Designing a nanobody against an IrrE N-terminal-like protein

The starting design was a 119-residue nanobody, set with all three CDR loops against a largely helical face of its target, an IrrE N-terminal-like domain-containing protein from Tissierellia. Every structure and outcome here came from computational prediction, and real binding may differ. Numbering runs sequentially along each chain and follows no antibody scheme.

Target sequence: MENIKINRIIKTIYKKYGTNPFEICKEKDILLQFIDMPFTLKGYTTTKYRTKIIFLNSKNTEFENEFTCLHELGHIFLKHQDNILFNQTCTLHNNIKEETEANFFATSMILKNMIYPHLLN

Starting nanobody: QVQLVESGGGLVQPGGSLRLSCAASGFTFNNYNMYWVRQAPGKGPEWLSHMYGGIDYKKYTDSVKGRFTISRDNAKNTLYLQMNSLKPDDTAVYYCVARKLFQPGIDYWGQGTQVTVSS

Predicted starting complex, target first:
């Protein structure tokens, strides 16, 4: 049920914008910044003045940045963390479901890129 | 067929400048991370700089930061390396490398172009 809705969103996004997370950010006016974070943190999303900003850890590998950017786009497109309390202090079970859904978004987009890279061109 | 062809190498005096070009064909340029790698005689490869496909984000190794500038022209499928303040230690064969997004095991290499910095 949730996965069917998520798959519909994924299909809409990859048909409109492709699977490159950095191009999707550009097309959707989502700012992307690289900053230092503790090694275990890969990235996060915030909203400032109605603008979405994805922060990526400057210590990430190239693949980690590609995956993490898709993961954060999952949060944005699935409307996760619309409530202010969640953005700053997410720690436990509600985060687990949203993190699972964002991972599903990211892995599904990667699979689309690997299976259909030339069909979308 | 995927091809990468470097050009713009040559002999230059210390303190001089060169601009390397890498013409790419056979793939969708925006879907690849692009790199400059150099190999000096008797040494292993040094990964100097790269750009992600689809974003103007550039990363440099410390040895070239502030002196070298990577850029790309997606309409021409061409990667550039502007090299300023060249030093004898920059003498190497310079390679253009393409790596597909999400697939770090698939690298395409050019033939290389020689840069020699000498009086």

In CDR2, the binder's Tyr52, Ile55 and Tyr57 covered a greasy patch formed by target Phe22, Leu32 and Phe34. In CDR3, Phe102 lay among target Pro21, Phe63, Leu70 and Ile110. Between these patches, the binder's Asn33, Tyr35, His50 and Arg99 met the target's acidic Glu62 and Glu66. Each trial made replacements in the incumbent, the best design so far.

1. The first trial combined N30Q, N31D and Y52R. Binder Asn30 had hydrogen-bonded to target Asn20 and Glu23, Asn31 had grazed the surface, and Tyr52 had lain against target Phe22, Phe34 and Glu62 while bonding to Asn65. The predicted verdict was a greatly impaired binder. No reliable placement emerged, perhaps because charged arginine suited the phenylalanines poorly.

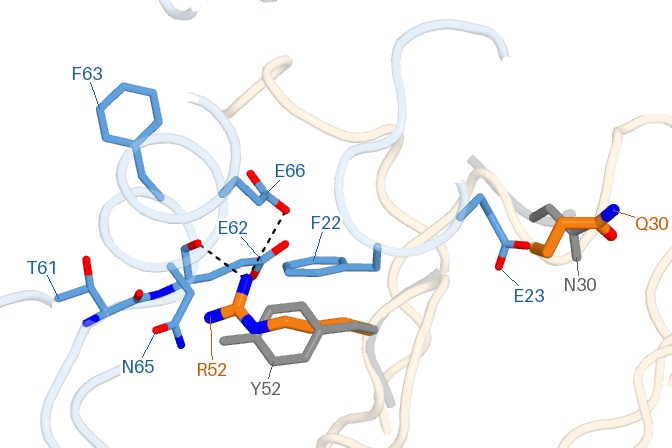
Y52R and N30Q near target Phe22, Glu23 and Glu62, with old side chains gray, new ones orange and target residues blue. The close-ups each come from a single predicted structure, whose polar contacts are dashed; the text goes by what most predictions agree on, which may be fewer bonds.

2. Next came Y35W, K59H and L101R. Binder Tyr35 had bonded to target Glu62, Lys59 had brushed Ser58, and Leu101 had rested on Asn20 and Glu66. Relative to the incumbent, these made a far poorer predicted binder. Its position was uncertain, so nothing showed whether the arginine could exploit the nearby acids.

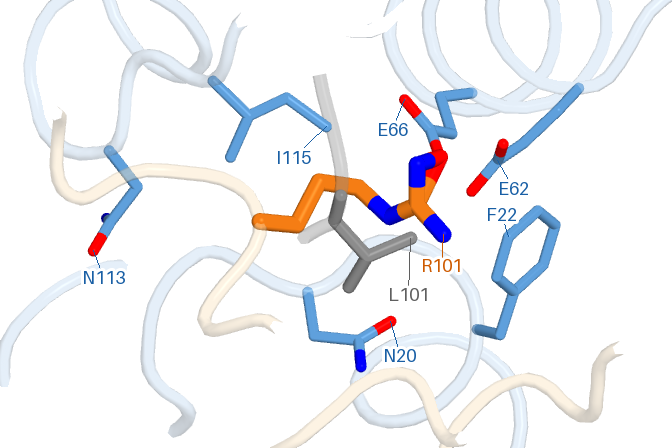
L101R near target Asn20, Phe22 and Glu66.

3. This trial tried Y52F, G53S and F102W. Binder Tyr52 had bonded to target Asn65, Gly53 had skirted Asn20 and Phe22, and Phe102 had filled the hydrophobic site around Leu70. The set was expected to weaken the complex severely. The model found no convincing arrangement; tryptophan may have been too bulky for that site.

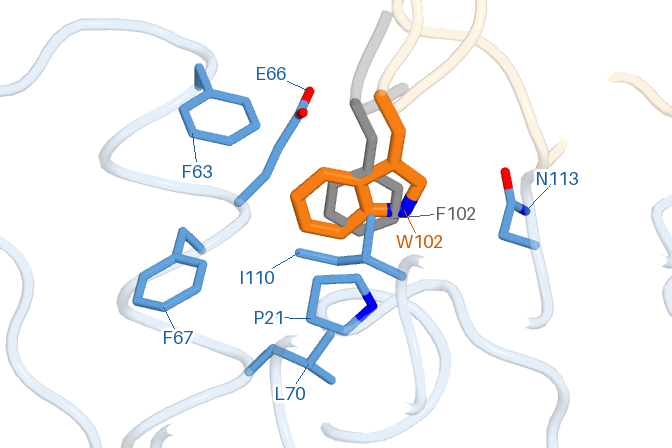
F102W among target Pro21, Phe63, Leu70 and Ile110.

4. The replacements were N30H, L101M and F102L. Binder Asn30 had bonded to target Asn20 and Glu23, Leu101 had touched Asn20 and Glu66, and Phe102 had reached from Pro21 to Phe63. The computed verdict was a greatly improved binder, and all three were carried forward. His30 leaned on target Glu23, Met101 added Phe22, and Leu102 traded Phe63 for Thr19 while keeping its backbone bond to Glu66. Flexible methionine and compact leucine plausibly fitted better, even though binder Arg99 lost its salt bridge, but the credit could not be divided.

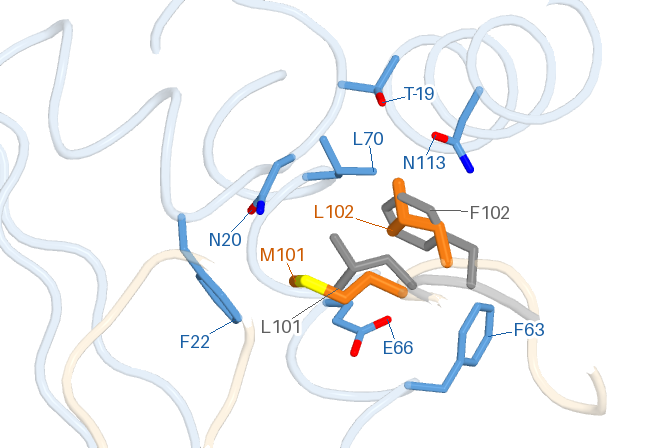
F102L and L101M near target Thr19, Phe22, Glu66 and Leu70.

5. Then came T28N, H30Y and M101L. Binder Thr28 had touched target Asn121, His30 had met Asn20 and Glu23, and Met101 had spanned Asn20, Phe22 and Glu66. Against the incumbent, this was predicted to be a much poorer binder. Leu101 kept methionine's partners, but Tyr30 lacked the backbone bond to target Asn20, and Leu102 slipped off Pro21. Branched leucine may have shifted its neighbour.

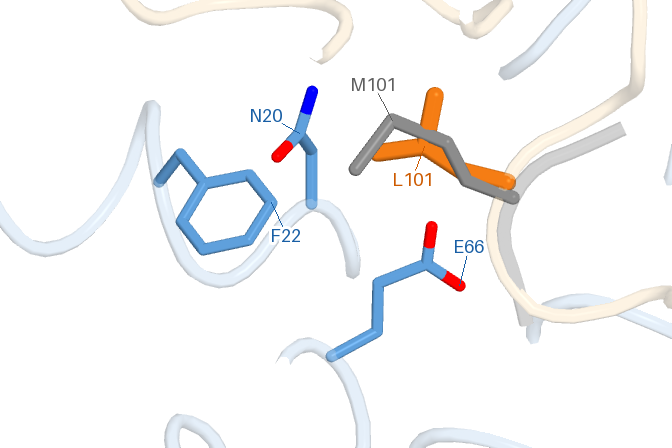
M101L beside target Asn20, Phe22 and Glu66.

6. This trial made T28I, G54Q and L102K. Binder Thr28 had met target Asn121, Gly54 had hovered near Phe22 and Lys26, and Leu102 had nestled against Pro21, Leu70 and Ile110. A far weaker complex was expected. No trustworthy pose formed, and a lysine charge in a hydrophobic site was a likely cause.

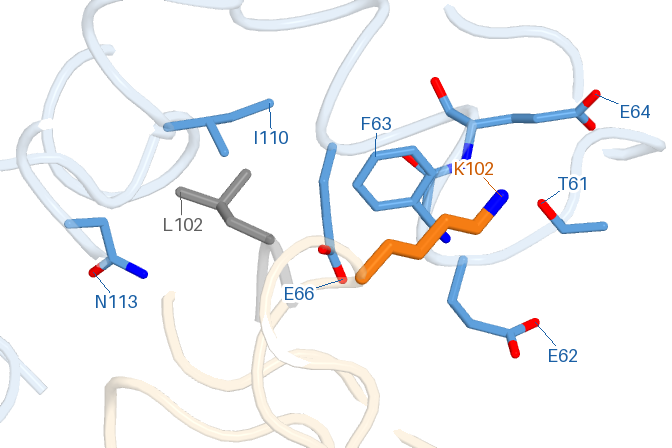
L102K, laid onto the earlier design's pose, near target Phe63, Glu66 and Ile110.

7. The next set was Y32F, Y35W and Y52L. Binder Tyr32 had grazed target Asn121, Tyr35 had bonded to Glu62, and Tyr52 had covered Phe22 and Phe34 while bonding to Asn65. The predicted verdict was an equivalent binder, so the incumbent stayed. Trp35 still bonded to target Glu62, and Leu52 kept the phenylalanines but gave up Asn65. That bond seemed dispensable, although new links from binder Asn33 and Arg99 to Glu62 may have compensated.

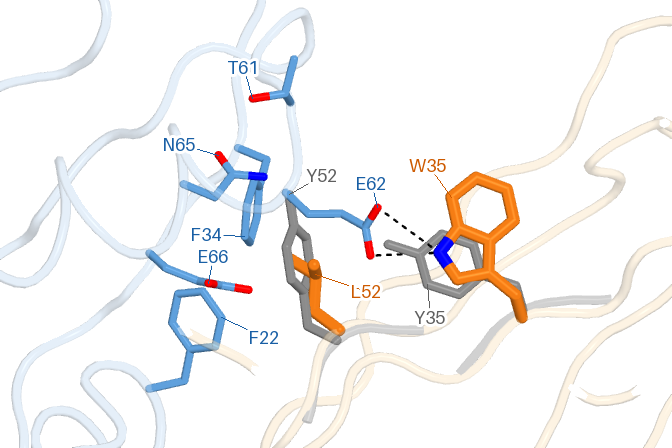
Y52L and Y35W near target Phe22, Phe34, Glu62 and Asn65.

8. Here the replacements were N33Q, G53L and M101K. Binder Asn33 had bonded to target Glu66, Gly53 had lain just off Asn20 and Phe22, and Met101 had touched all three. The variant was modelled as far poorer than the incumbent. It could not be placed reliably, possibly because leucine crowded the glycine's space or lysine disfavored target Phe22.

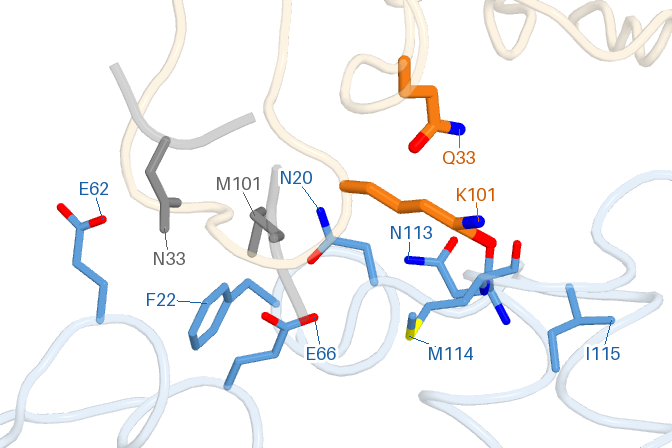
M101K and N33Q near target Phe22, Glu62 and Glu66.

9. This trial joined N31H, Y52T and G53Q. Binder Asn31 had bonded to the backbone of target Leu120, Tyr52 had covered Phe22 and Phe34, and Gly53 had made only glancing contact. These were expected to weaken the complex greatly. The pose was unresolved. Threonine was probably too short for the patch, and position 53 may have had no room for a side chain.

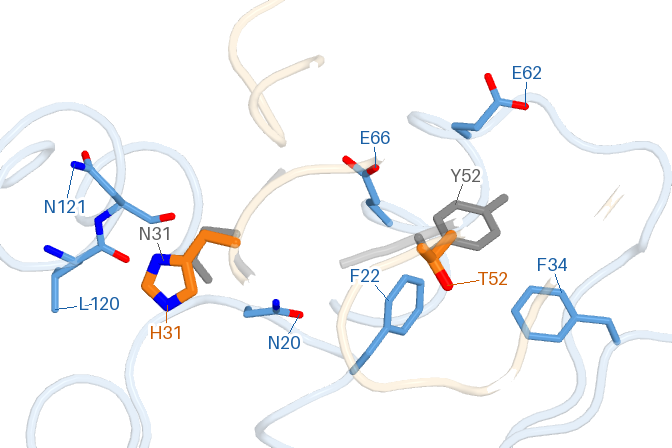
Y52T and N31H, laid onto the earlier design's pose, near target Phe22, Phe34 and Leu120.

10. Next were Y35H, G54Y and Y57K. Binder Tyr35 had bonded to and leaned on target Glu62, Gly54 had scarcely reached Phe22, Glu23 and Lys26, and Tyr57 had rested on Phe34. The computed verdict was an impaired binder. Tyr54 covered that stretch of target helix and bonded to Glu23, but His30 lost its contacts, Tyr52 left Phe34, and His35 kept only its hydrogen bond. The added ring may have displaced its neighbours.

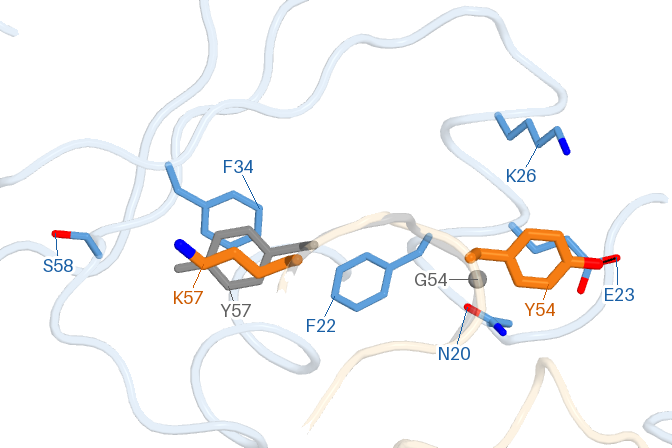
G54Y and Y57K near target Phe22, Glu23, Lys26 and Phe34.

11. The replacements were G54L, P104F and D107Y. Binder Gly54 had skimmed the helix bearing target Phe22, Pro104 had touched Phe63, and Asp107 had no stable partner. Relative to the incumbent, they made a better predicted binder, and all were kept. Leu54 settled on target Phe22, Glu23 and Lys26, Phe104 spread over Glu62, Phe63 and Glu66, and Tyr107 stayed clear. Binder Asn33 switched to Glu62 and Tyr52 bonded to Glu66. The added nonpolar coverage probably outweighed the contacts His30 lost.

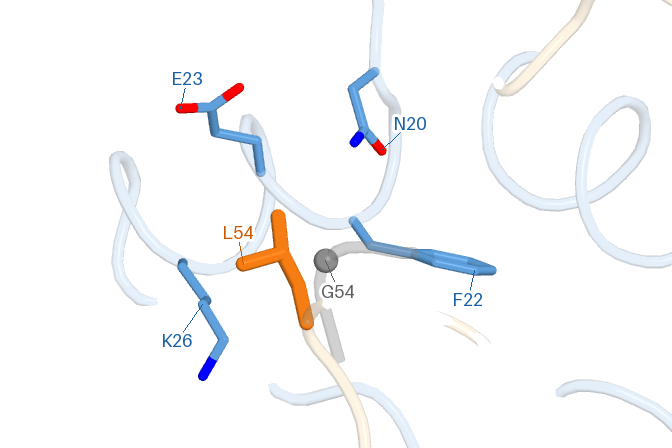
G54L beside target Phe22, Glu23 and Lys26.

12. Then came K59Q, Q103W and F104L. Binder Lys59 had bonded to the backbone of target Ser58, Gln103 had brushed Asn113, and Phe104 had covered Glu62, Phe63 and Glu66. The complex was expected to weaken. Trp103 gained a bond to target Asn113, but Gln59 lost its own, and Leu104 reached only Phe63. Binder Asn33 and Tyr35 stopped bonding to Glu62, suggesting that the ring had helped organize this region.

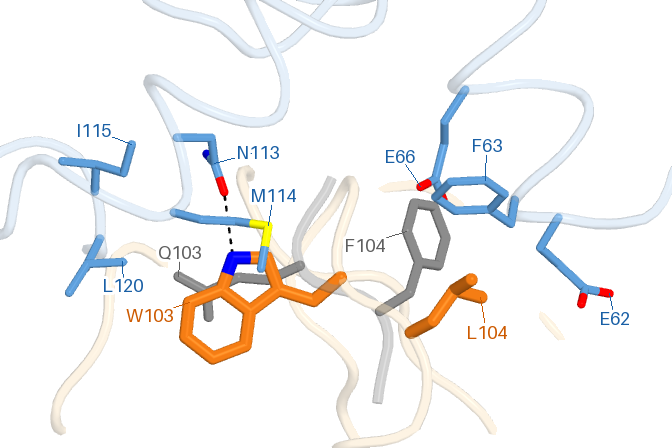
Q103W and F104L near target Glu62, Phe63 and Asn113.

13. This trial made L54Y, F104I and Y108D. Binder Leu54 had lain on target Phe22, Glu23 and Lys26, Phe104 had bridged Phe63 and the glutamates, and Tyr108 had no lasting contact. The predicted verdict was an impaired binder. Tyr54 bonded to target Glu23 but left Lys26, and Ile104 touched only Phe63. The same bonds to Glu62 vanished, again pointing to the missing ring.

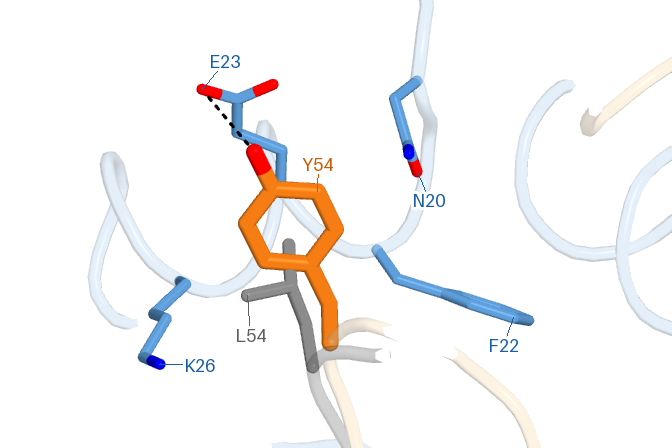
L54Y beside target Asn20, Phe22, Glu23 and Lys26.

14. The next set was N31D, Y52P and R99H. Binder Asn31 had bonded to target Asn20, Tyr52 had engaged Phe22, Glu62 and Glu66, and Arg99 had formed salt bridges with both glutamates. The result was a far poorer predicted binder than the incumbent. No dependable pose remained. Proline could have distorted the strand, and mostly neutral histidine would offset the acids poorly.

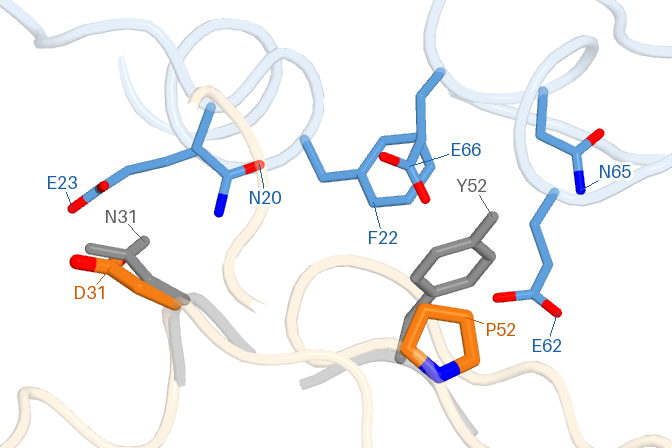
Y52P and N31D, laid onto the earlier design's pose, near target Asn20, Phe22 and Glu66.

15. Here came Y57F, F104K and Y108L. Binder Tyr57 had touched target Phe34 and bonded to Asn65, Phe104 had lain across Phe63 and both glutamates, and Tyr108 had stood apart. These were expected to weaken the complex. Phe57 kept target Phe34 but could not bond to Asn65. Lys104 touched only Phe63 and formed no salt bridge, while binder Arg99 lost Glu62. Charge apparently did not substitute for a broad ring.

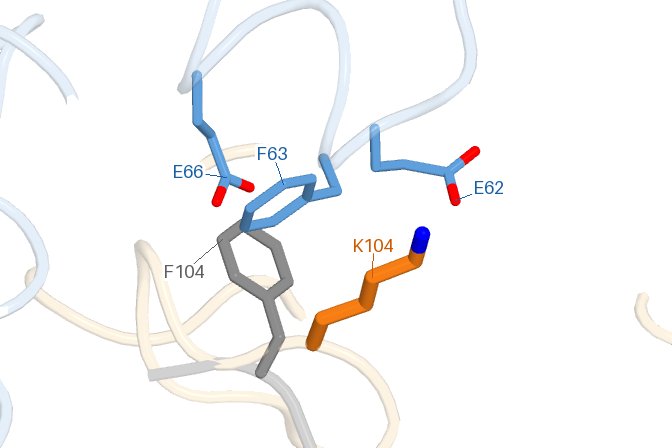
F104K beside target Glu62, Phe63 and Glu66.

16. The replacements were L54G, M101L and I106V. Binder Leu54 had covered target Phe22, Glu23 and Lys26, Met101 had reached Asn20, Pro21, Phe22 and Glu66, and Ile106 had no regular partner. The computed verdict was a greatly impaired binder. Gly54 hardly met the target, and Leu101 lost Asn20 and Pro21, though its backbone bonded to Asn113. Reduced packing at both positions was the likely cost.

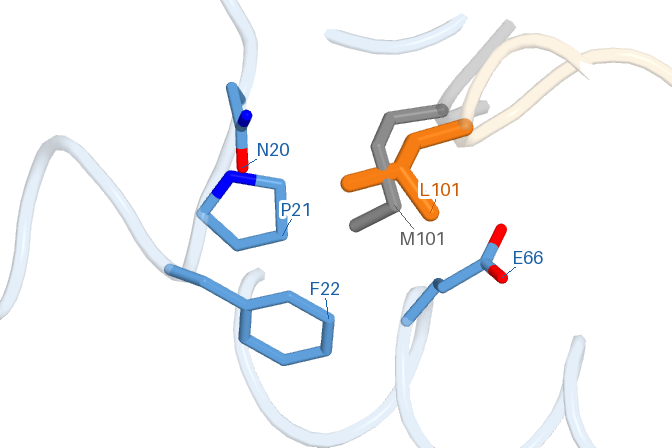
M101L near target Asn20, Pro21, Phe22 and Glu66.

17. This trial combined N31H, I55M and L102Y. Binder Asn31 had bonded to target Asn20, Ile55 had sat among Phe22, Leu32 and Phe34, and Leu102 had occupied the site around Leu70. Against the incumbent, the variant was predicted to bind much more poorly. Its placement was unsettled. Tyrosine, like tryptophan earlier, may have overfilled the site.

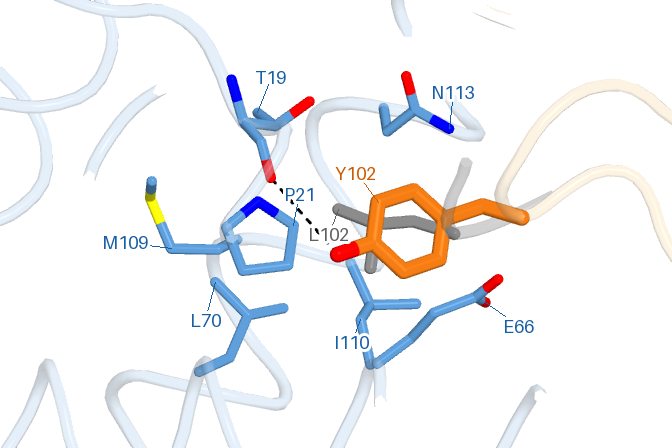
L102Y among target Pro21, Leu70, Ile110 and Asn113.

18. Next were L54D, I55V and Y57V. Binder Leu54, Ile55 and Tyr57 had together covered the target from Phe22 and Lys26 to Leu32 and Phe34. A much weaker complex was expected. Asp54 formed a salt bridge with target Lys26, but Val55 retained only Phe22, and Val57 lost the bond to Asn65. The ion pair apparently could not repay the lost hydrophobic cover.

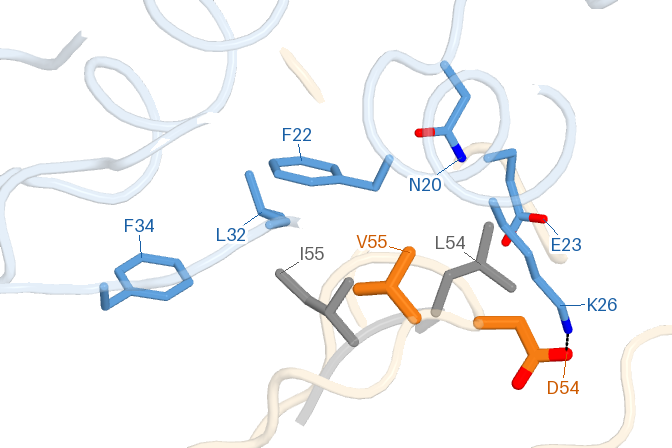
L54D and I55V near target Phe22, Lys26, Leu32 and Phe34.

19. This trial made N33R, Q103M and I106F. Binder Asn33 had bonded to target Glu62, Gln103 had grazed Asn113, and Ile106 had stayed off the target. The predicted verdict was an impaired binder. Arg33 gained a salt bridge with target Glu62, but Tyr35 no longer leaned on that residue, and Tyr57 lost its bond to Asn65. Crowding was possible, though the contacts gave no clear explanation.

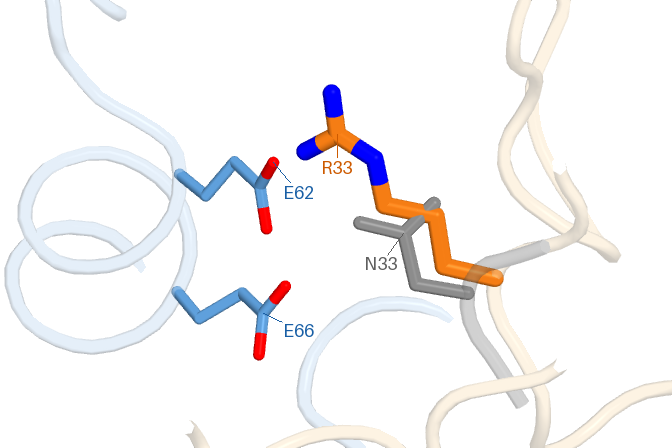
N33R beside target Glu62 and Glu66.

The best design overall came from trial 11 and carried N30H, G54L, L101M, F102L, P104F and D107Y. It was predicted to bind far better than the start, with moderate confidence in its interface.

Final nanobody: QVQLVESGGGLVQPGGSLRLSCAASGFTFHNYNMYWVRQAPGKGPEWLSHMYGLIDYKKYTDSVKGRFTISRDNAKNTLYLQMNSLKPDDTAVYYCVARKMLQFGIYYWGQGTQVTVSS

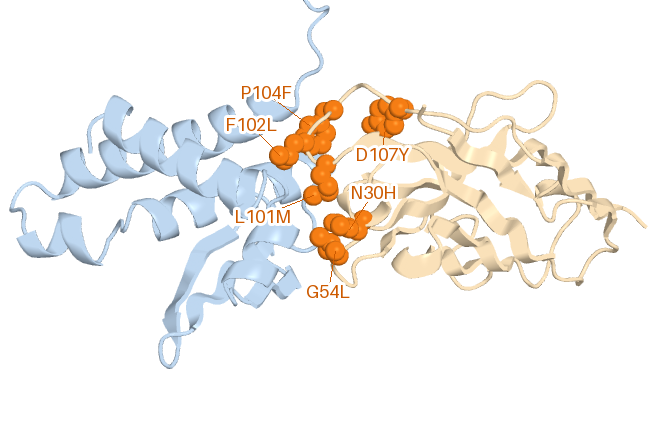
The final complex, with the target pale blue, the binder pale orange and side chains that differ from the start as orange spheres.

So what did this target want? Replacements always came in groups, so each preference remains an inference. The predictions favored well-fitted nonpolar side chains: the binder's Leu54, Ile55 and Tyr57 across target Phe22, Leu32 and Phe34, flexible Met101 beside Pro21, compact Leu102 against Leu70 and Ile110, and an aromatic ring at 104 over Phe63 and the adjacent glutamates. Position 52 suited tyrosine and tolerated leucine. Around target Glu62 and Glu66, the predictions favored keeping the binder's Asn33, Tyr35 and Arg99.

They argued against charge at binder positions 52, 54, 101, 102 and 104, large rings at 102, any side chain at 53, and shrinking the residues that covered the hydrophobic patch. Variants that gained a salt bridge or hydrogen bond while giving up nonpolar cover repeatedly fared worse in the predictions.